Designing a minibinder for a carboxypeptidase regulatory-like domain

A site made of strands and loops poses a mixed chemical problem: a binder must cover hydrophobic side chains while supplying partners for the polar groups it hides from water. The target here is a carboxypeptidase regulatory-like domain-containing protein from a Planctomycetales bacterium, and the binder is a helical, 70-residue miniprotein. All structures and outcomes are computed predictions, not laboratory measurements.

Target sequence: MPLLDRRIGLVIAALIASFAGCGPPEYCRVSGIVTHNGKPVPFLQIRLAPVILDSGRPPLAMSDKDGKFEMTTGRTVGVKNGEYTVHIEDPVAVDGAKTSTDPDYLYCVDKYSPKNSALKLTIDHHLDNFELVLE

Starting binder: MDPEEYRFFLYLAKNSPDRKLAERLVRLFESVDGEINARNVVMMGIHHLYNRIKKKRPELEEIYKRIMSR

Here is the predicted structure of the unmutated complex.
Amino acid sequence: MPLLDRRIGLVIAALIASFAGCGPPEYCRVSGIVTHNGKPVPFLQIRLAPVILDSGRPPLAMSDKDGKFEMTTGRTVGVKNGEYTVHIEDPVAVDGAKTSTDPDYLYCVDKYSPKNSALKLTIDHHLDNFELVLE
Amino acid sequence: MDPEEYRFFLYLAKNSPDRKLAERLVRLFESVDGEINARNVVMMGIHHLYNRIKKKRPELEEIYKRIMSR
Repeated sequence: MPLLDRRIGLVIAALIASFAGCGPPEYCRVSGIVTHNGKPVPFLQIRLAPVILDSGRPPLAMSDKDGKFEMTTGRTVGVKNGEYTVHIEDPVAVDGAKTSTDPDYLYCVDKYSPKNSALKLTIDHHLDNFELVLE
Repeated sequence: MDPEEYRFFLYLAKNSPDRKLAERLVRLFESVDGEINARNVVMMGIHHLYNRIKKKRPELEEIYKRIMSR
């Protein structure tokens, strides 16, 4: 029993040390570029709708002229770890007003709208230089 | 926020022939949190509002191109 007891003790200590150093960050950086058909999509609103509803503010970003984005949650840079549905919107459209004639833009806003989107995203680590692909 | 970008956004919003778009962009700017989102709304606003007025105001092209090249 002495050699087996020593091996069991070392395994337990290693497991305890692993758990002590492990844990996902509460807020993960999520930044990168949003694309469709390999091309950047500028000036989109990206909202992450939590799969498990909470009272917190949904993570949000606006893509820039080059399709680049950085997610924020209120004034905090980043996204609380969790599972999300990706919602895409034209943030300046109102009641049938069109702000774009680009069919690729209009396609993305329609397919990934809050009503239609089935695009899931799990946030459990930092995502830097992430490509958000809108198929 | 860069004062040139912000002032140009406000100037375009004030002078836009598309009043619903201008009002929507100003409200969107007022509603977002954080410097990153605020700047991205300003740049999106400059893009949309300039394209509504560019034929009437061709002298604005130089400022627009300088800002959008950043």

Each step is compared with the working design, initially this binder, and swaps carry forward only where stated.

1. After N40S+H47E, the binder is predicted to bind far more loosely. In its third helix, Asn40 hydrogen-bonds to the backbone of target Met62, and His47 rests against target Phe43. The variant cannot be placed reliably. Serine may be too short to reach the strand, and glutamate may suit the aromatic neighbour poorly.

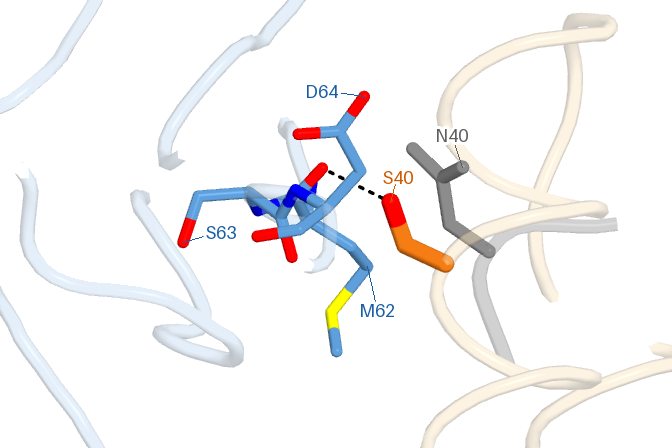
N40S is shown with the old side chain gray, the new one orange, and target Met62, Ser63 and Asp64 blue. Throughout, dashed lines are the polar contacts of just the one model drawn; some don't hold up in repeat predictions, and the text doesn't count them.

2. With D33Y+R52Q, the binder is predicted to bind much less readily. Before the swaps, its loop residue Asp33 forms a salt bridge with target Arg57 and touches Gly74 and Arg75, while binder Arg52 only grazes the target. No dependable complex emerges, leaving the cause unresolved.

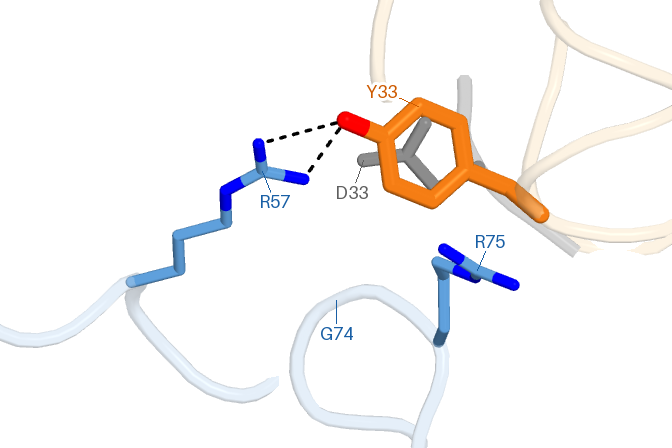
D33Y appears with target Arg57, Gly74 and Arg75.

3. Once M44F+R70Y is introduced, the modelled interaction weakens sharply. Binder Met44, in helix 3, normally fits against target Phe43, Pro91 and Val92, and the backbone of binder Arg70 hydrogen-bonds to target Lys65. The variant's placement is uncertain, but this hydrophobic patch may accommodate flexible methionine better than a rigid ring.

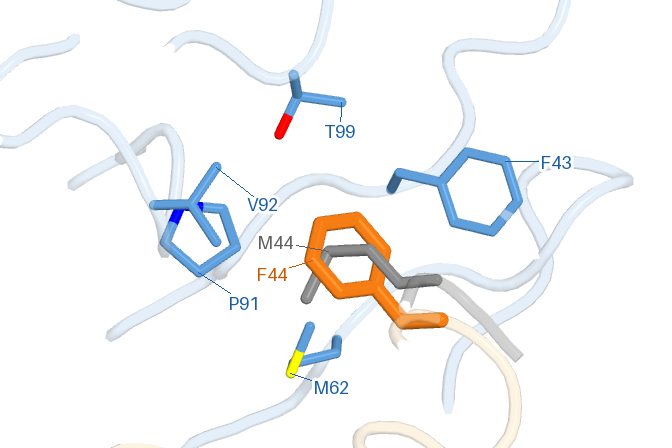
M44F is drawn with target Phe43, Met62, Pro91 and Val92.

4. For L28R+H47A, predicted binding is about steady. In helix 2, binder residue 28 trades packing against target Met62 and Pro91 for a hydrogen bond to Gln45 and contact with Val92, but approaches the target's like-charged Arg47. Binder Ala47 still touches target Phe43. Gains and losses plausibly cancel.

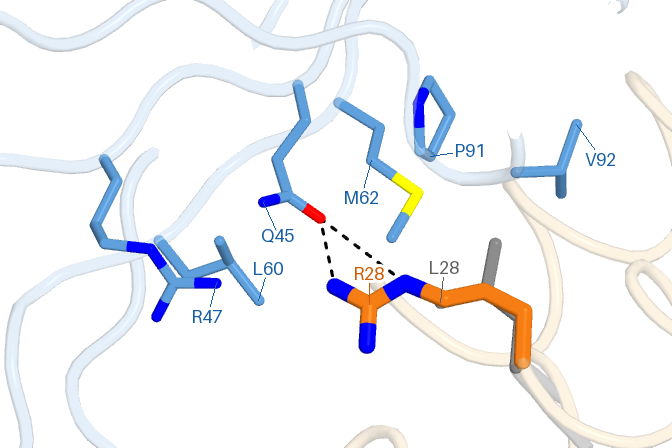
L28R appears with target Gln45, Arg47, Met62, Pro91 and Val92.

5. After G34E+N40Q, the binder is expected to bind more loosely. Its loop gains contact with target Thr72 through Glu34, while its Gln40 lies against target Met62 and Asp64 without asparagine's backbone hydrogen bond. Losing that bond with no polar replacement may contribute, although the swaps are not separated.

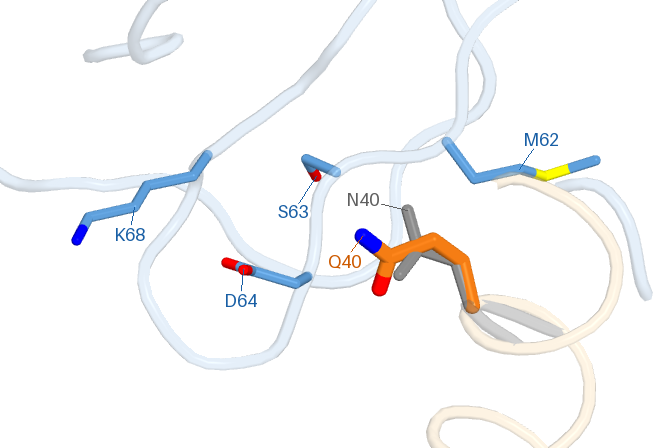
N40Q is shown with target Met62, Ser63, Asp64 and Lys68.

6. Carrying L25N+D33V, the binder is expected to bind much less readily. In helix 2, Asn25 scarcely reaches target Val92, which leucine covers, and binder Val33 loses aspartate's contacts, including the salt bridge to target Arg57. A polar amide is probably a poor partner for valine, though either swap could be responsible.

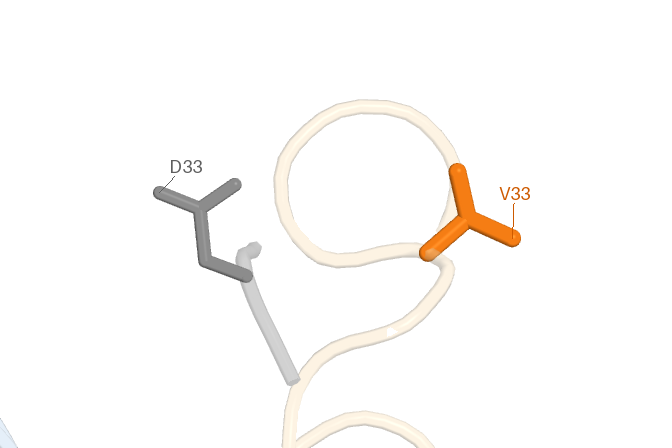
D33V is shown with the old binder laid onto the new pose and no target residue near enough to draw.

7. Once R24D+R52K is introduced, the computed interaction weakens greatly. Binder Arg24, in helix 2, normally lies along target Val92 and Val94 and hydrogen-bonds to the backbone of Pro91 and Ala93, whereas binder Arg52 is peripheral. The variant has no reliable placement, perhaps because aspartate lacks arginine's reach and hydrogen-bond donors.

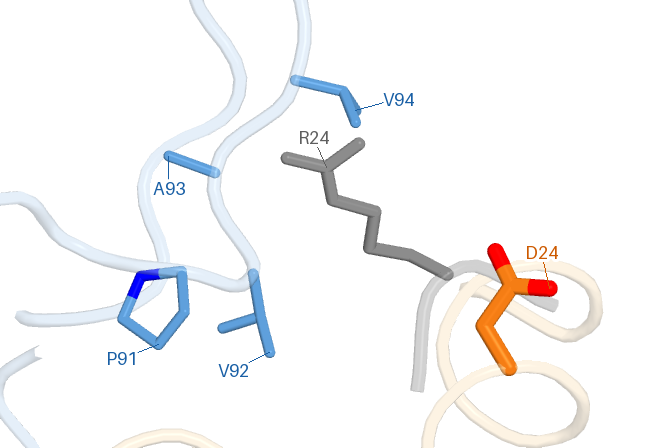
R24D is laid onto the earlier design's pose, with target Pro91, Val92, Ala93 and Val94.

8. For L25P+N37E, predicted binding is far lower. The swaps remove binder Leu25, which contacts target Val92, and binder Asn37, which hydrogen-bonds to target Thr72. The new contacts cannot be established. Proline may distort helix 2, and glutamate may be repelled by the target's backbone carbonyls.

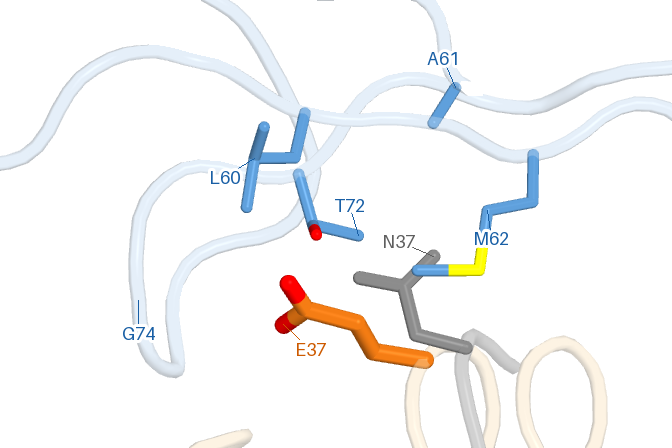
N37E appears with target Leu60, Ala61, Met62 and Thr72.

9. After A38K+K56E, the binder is predicted to bind more tightly. Neither helix 3 position contacts the target consistently, before or after, although binder Asn40 gains packing against target Met62. The contacts offer no direct explanation. Both swaps enter the working design.

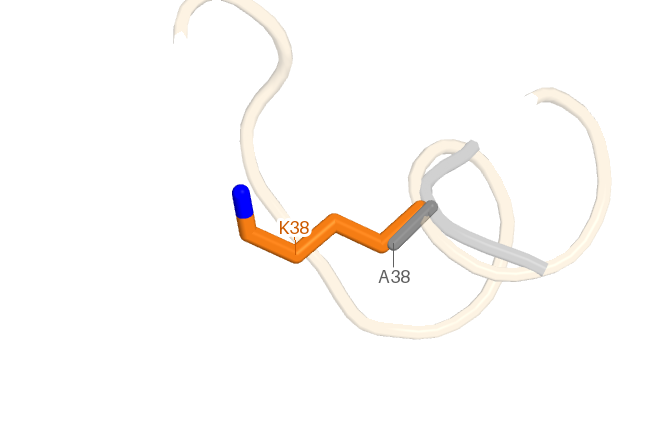
A38K is shown with no target residue near enough to draw.

10. With R24I+H47L, the binder is predicted to bind much less readily. Its Ile24 keeps contact with target Val94 but loses Val92 and the hydrogen bond to the Ala93 backbone. Binder Leu47 still meets target Phe43, so the reduced hold on the target loop is the more apparent explanation, despite contacts gained elsewhere.

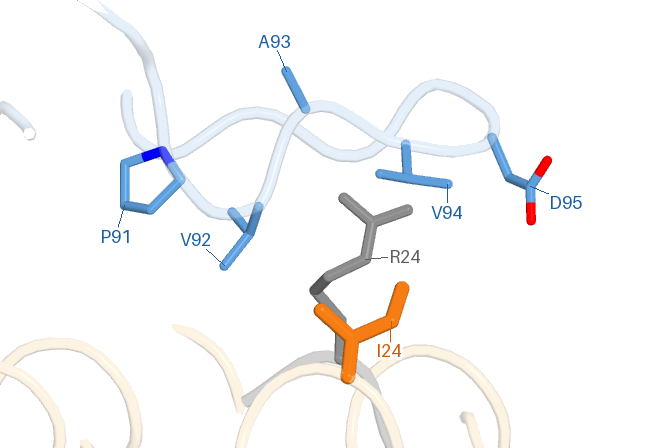
R24I is drawn with the target loop from Pro91 to Asp95.

11. Once L21A+R24V is introduced, the modelled interaction weakens. Binder Ala21 falls short of target Val92, which leucine reaches. Binder Val24 preserves packing against target Val92 and Val94 but cannot hydrogen-bond to Ala93. Shorter side chains seem to leave helix 2 less well anchored.

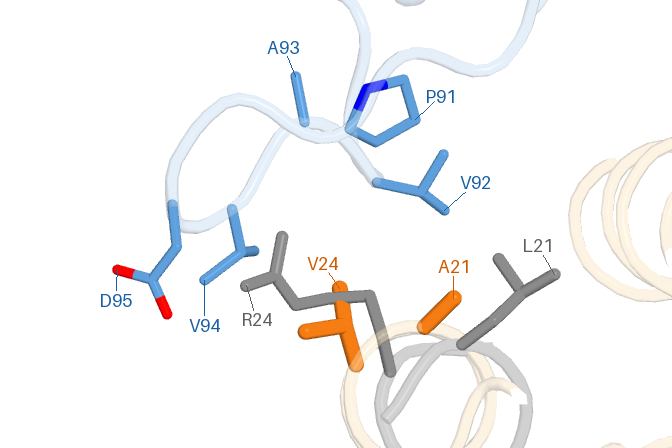
L21A+R24V appears with the target loop from Pro91 to Asp95.

12. For N37F+R52Q, computed binding is much lower. Binder Phe37 rests on target Ala61 and Met62 but gives up the hydrogen bond to Thr72, while binder residue 52 remains peripheral. Binder Leu28 also loses target Met62, and binder Asp33 its salt bridge, suggesting that the ring shifts the interface.

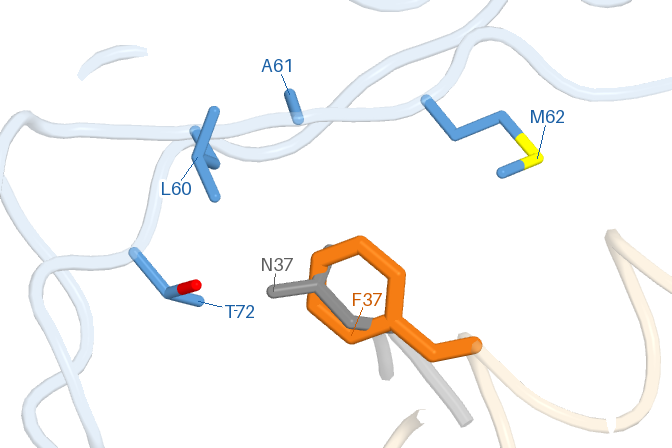
N37F is shown with target Leu60, Ala61, Met62 and Thr72.

13. After Y11F+G34S, the binder is expected to bind more tightly. Where its Gly34 only brushes target Arg75, Ser34 touches and hydrogen-bonds to target Thr72. Binder Ile36 also reaches that threonine, and binder Asn37 gains a bond to the target's Leu60 backbone. Residue 11, in helix 1, makes no lasting contact in either form, so serine is the likelier contributor. Both swaps are kept.

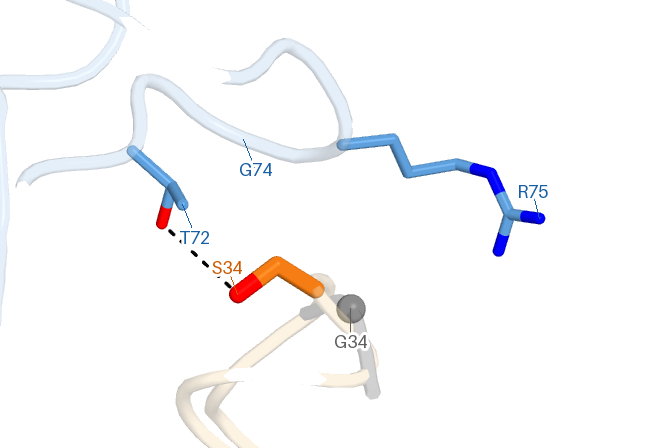
G34S is drawn with target Thr72, Gly74 and Arg75.

14. Carrying N37Q+N40R, the binder is expected to bind more readily. Its Gln37 retains hydrogen bonds to target Leu60 and Thr72, adds others to the Met62 and Glu70 backbone, and touches Ala61. Binder Arg40 keeps the bond to target Met62, adds one to the Lys68 backbone, and contacts Asp64. Longer polar side chains appear to satisfy more of the strands' backbone groups, and both join the working design.

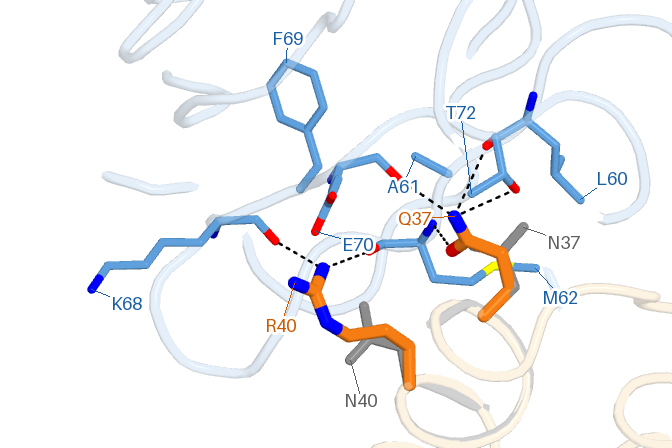
N37Q+N40R appears with target Leu60, Met62, Lys68, Glu70 and Thr72.

15. Once I36V+M44R is introduced, the predicted interaction weakens sharply. Binder Ile36 ordinarily lies against target Glu70 and Thr72, and binder Met44 against target Phe43, Pro91 and Val92. No trustworthy arrangement results, plausibly because burying a charge in that hydrophobic patch is costly.

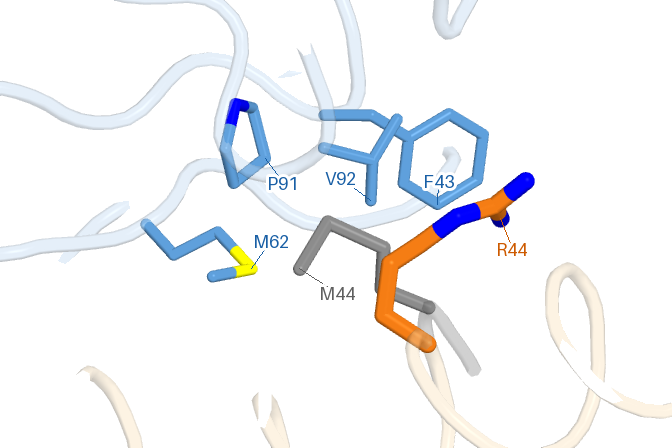
M44R is shown with target Phe43, Met62, Pro91 and Val92.

16. For L21M+R40Y, modelled binding is roughly steady. Binder Met21 touches target Val92 as leucine does. Binder Tyr40 exchanges arginine's backbone bonds for broader packing across the strands and a hydrogen bond to target Glu70, while binder Ser34 loses its bond to target Thr72. The exchange appears even, and the working design stands.

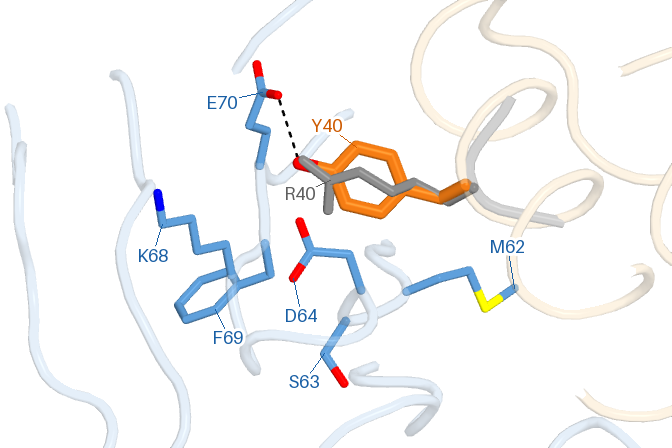
R40Y is drawn with target Met62, Ser63, Asp64, Phe69 and Glu70.

17. After S34G+Q37N, the binder is predicted to bind more loosely. These reversions remove serine's contact with target Thr72 and glutamine's bonds to the target backbone, leaving binder Asn37 bonded only to that threonine. Because binder Phe11 and Arg40 remain, the result supports a contribution from Ser34, Gln37 or both.

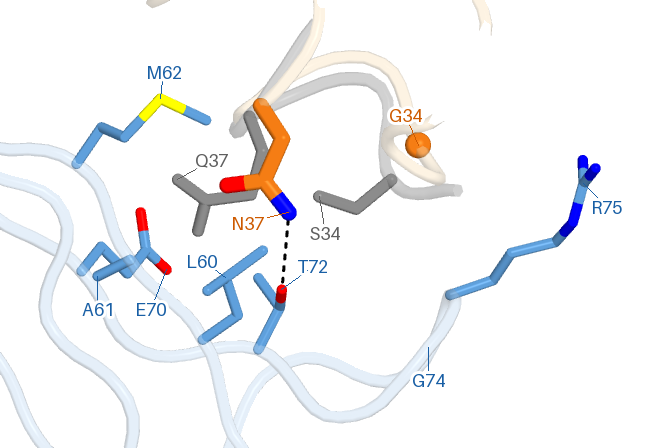
S34G+Q37N appears with target Leu60, Met62, Glu70, Thr72 and Arg75.

18. With K20I+M44W, the binder is predicted to bind less readily. In helix 2, Ile20 forfeits lysine's salt bridge to target Asp95. Binder Trp44 keeps target Phe43 and Pro91, adds Leu44, Met62 and a bond to the Ser63 backbone, but loses Val92. The new contacts apparently do not offset the losses.

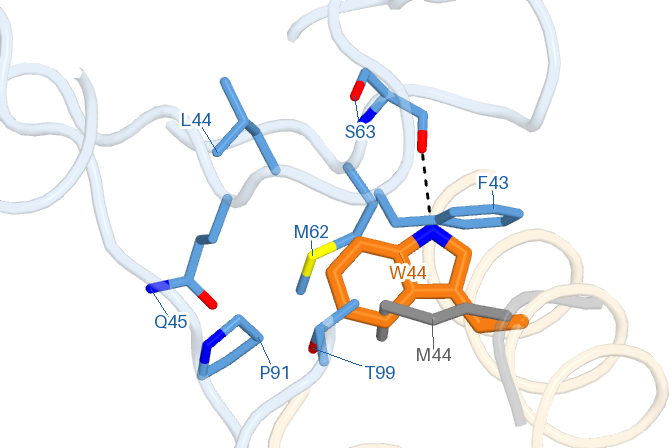
M44W is shown with target Phe43, Leu44, Met62, Ser63 and Pro91.

19. Once L21I+D33R is introduced, the computed interaction persists about as before. Binder Ile21 maintains contact with target Val92. Binder Arg33 loses the salt bridge and lies against target Arg57 and Gly74, close to the positive charges of Arg57 and Arg75. The bridge therefore seems dispensable, but neither swap is kept.

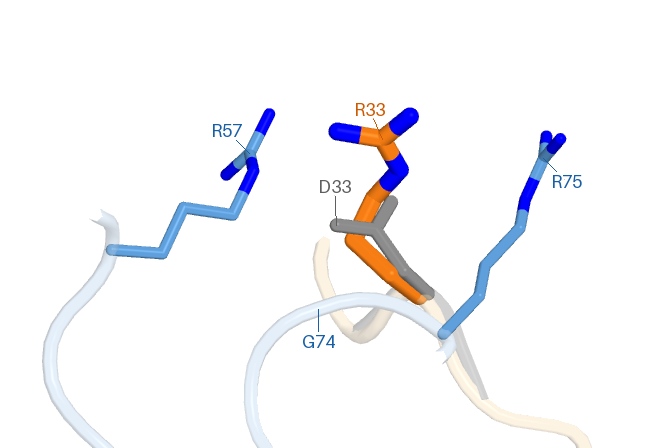
D33R is drawn with target Arg57, Gly74 and Arg75.

The best design is the one reached in step 14, carrying Y11F+G34S+N37Q+A38K+N40R+K56E. Its interface is confidently modelled, and its predicted binding is far better than the starting binder's.

Final sequence: MDPEEYRFFLFLAKNSPDRKLAERLVRLFESVDSEIQKRRVVMMGIHHLYNRIKKERPELEEIYKRIMSR

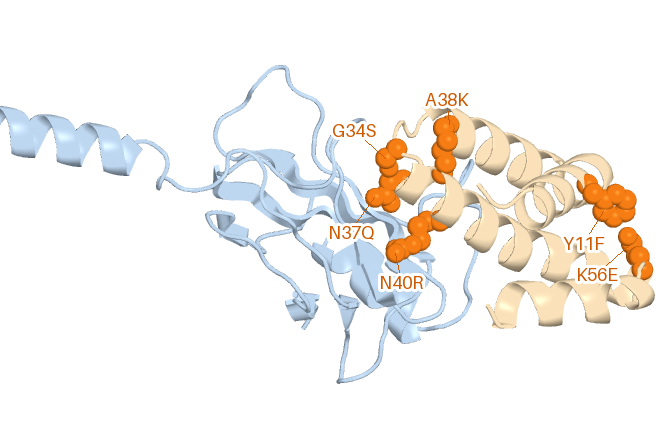
The final complex shows the target in pale blue, the binder in pale orange, and side chains changed from the start as orange spheres.

The predictions favor a binder that combines hydrogen bonding along the strands with hydrophobic cover beside them. On the polar side, they favor a small hydroxyl at binder position 34 for target Thr72, glutamine at 37 for the strand backbone, and a large hydrogen-bonding residue, arginine or tyrosine, at 40. On the hydrophobic side, they favor binder Met44 against target Phe43, Pro91 and Val92, supported by leucine-sized side chains at binder positions 21 and 25. Binder Arg24 adds both packing and backbone bonding on that target loop, and binder Lys20 pairs with target Asp95.

Binder positions 28, 33 and 47 tolerate some changes. The disfavored variants include those with rings or arginine at 44, shorter residues at 24, asparagine or proline at 25, and glutamate or phenylalanine at 37. Because every step pairs its swaps, these preferences for individual positions remain inferences.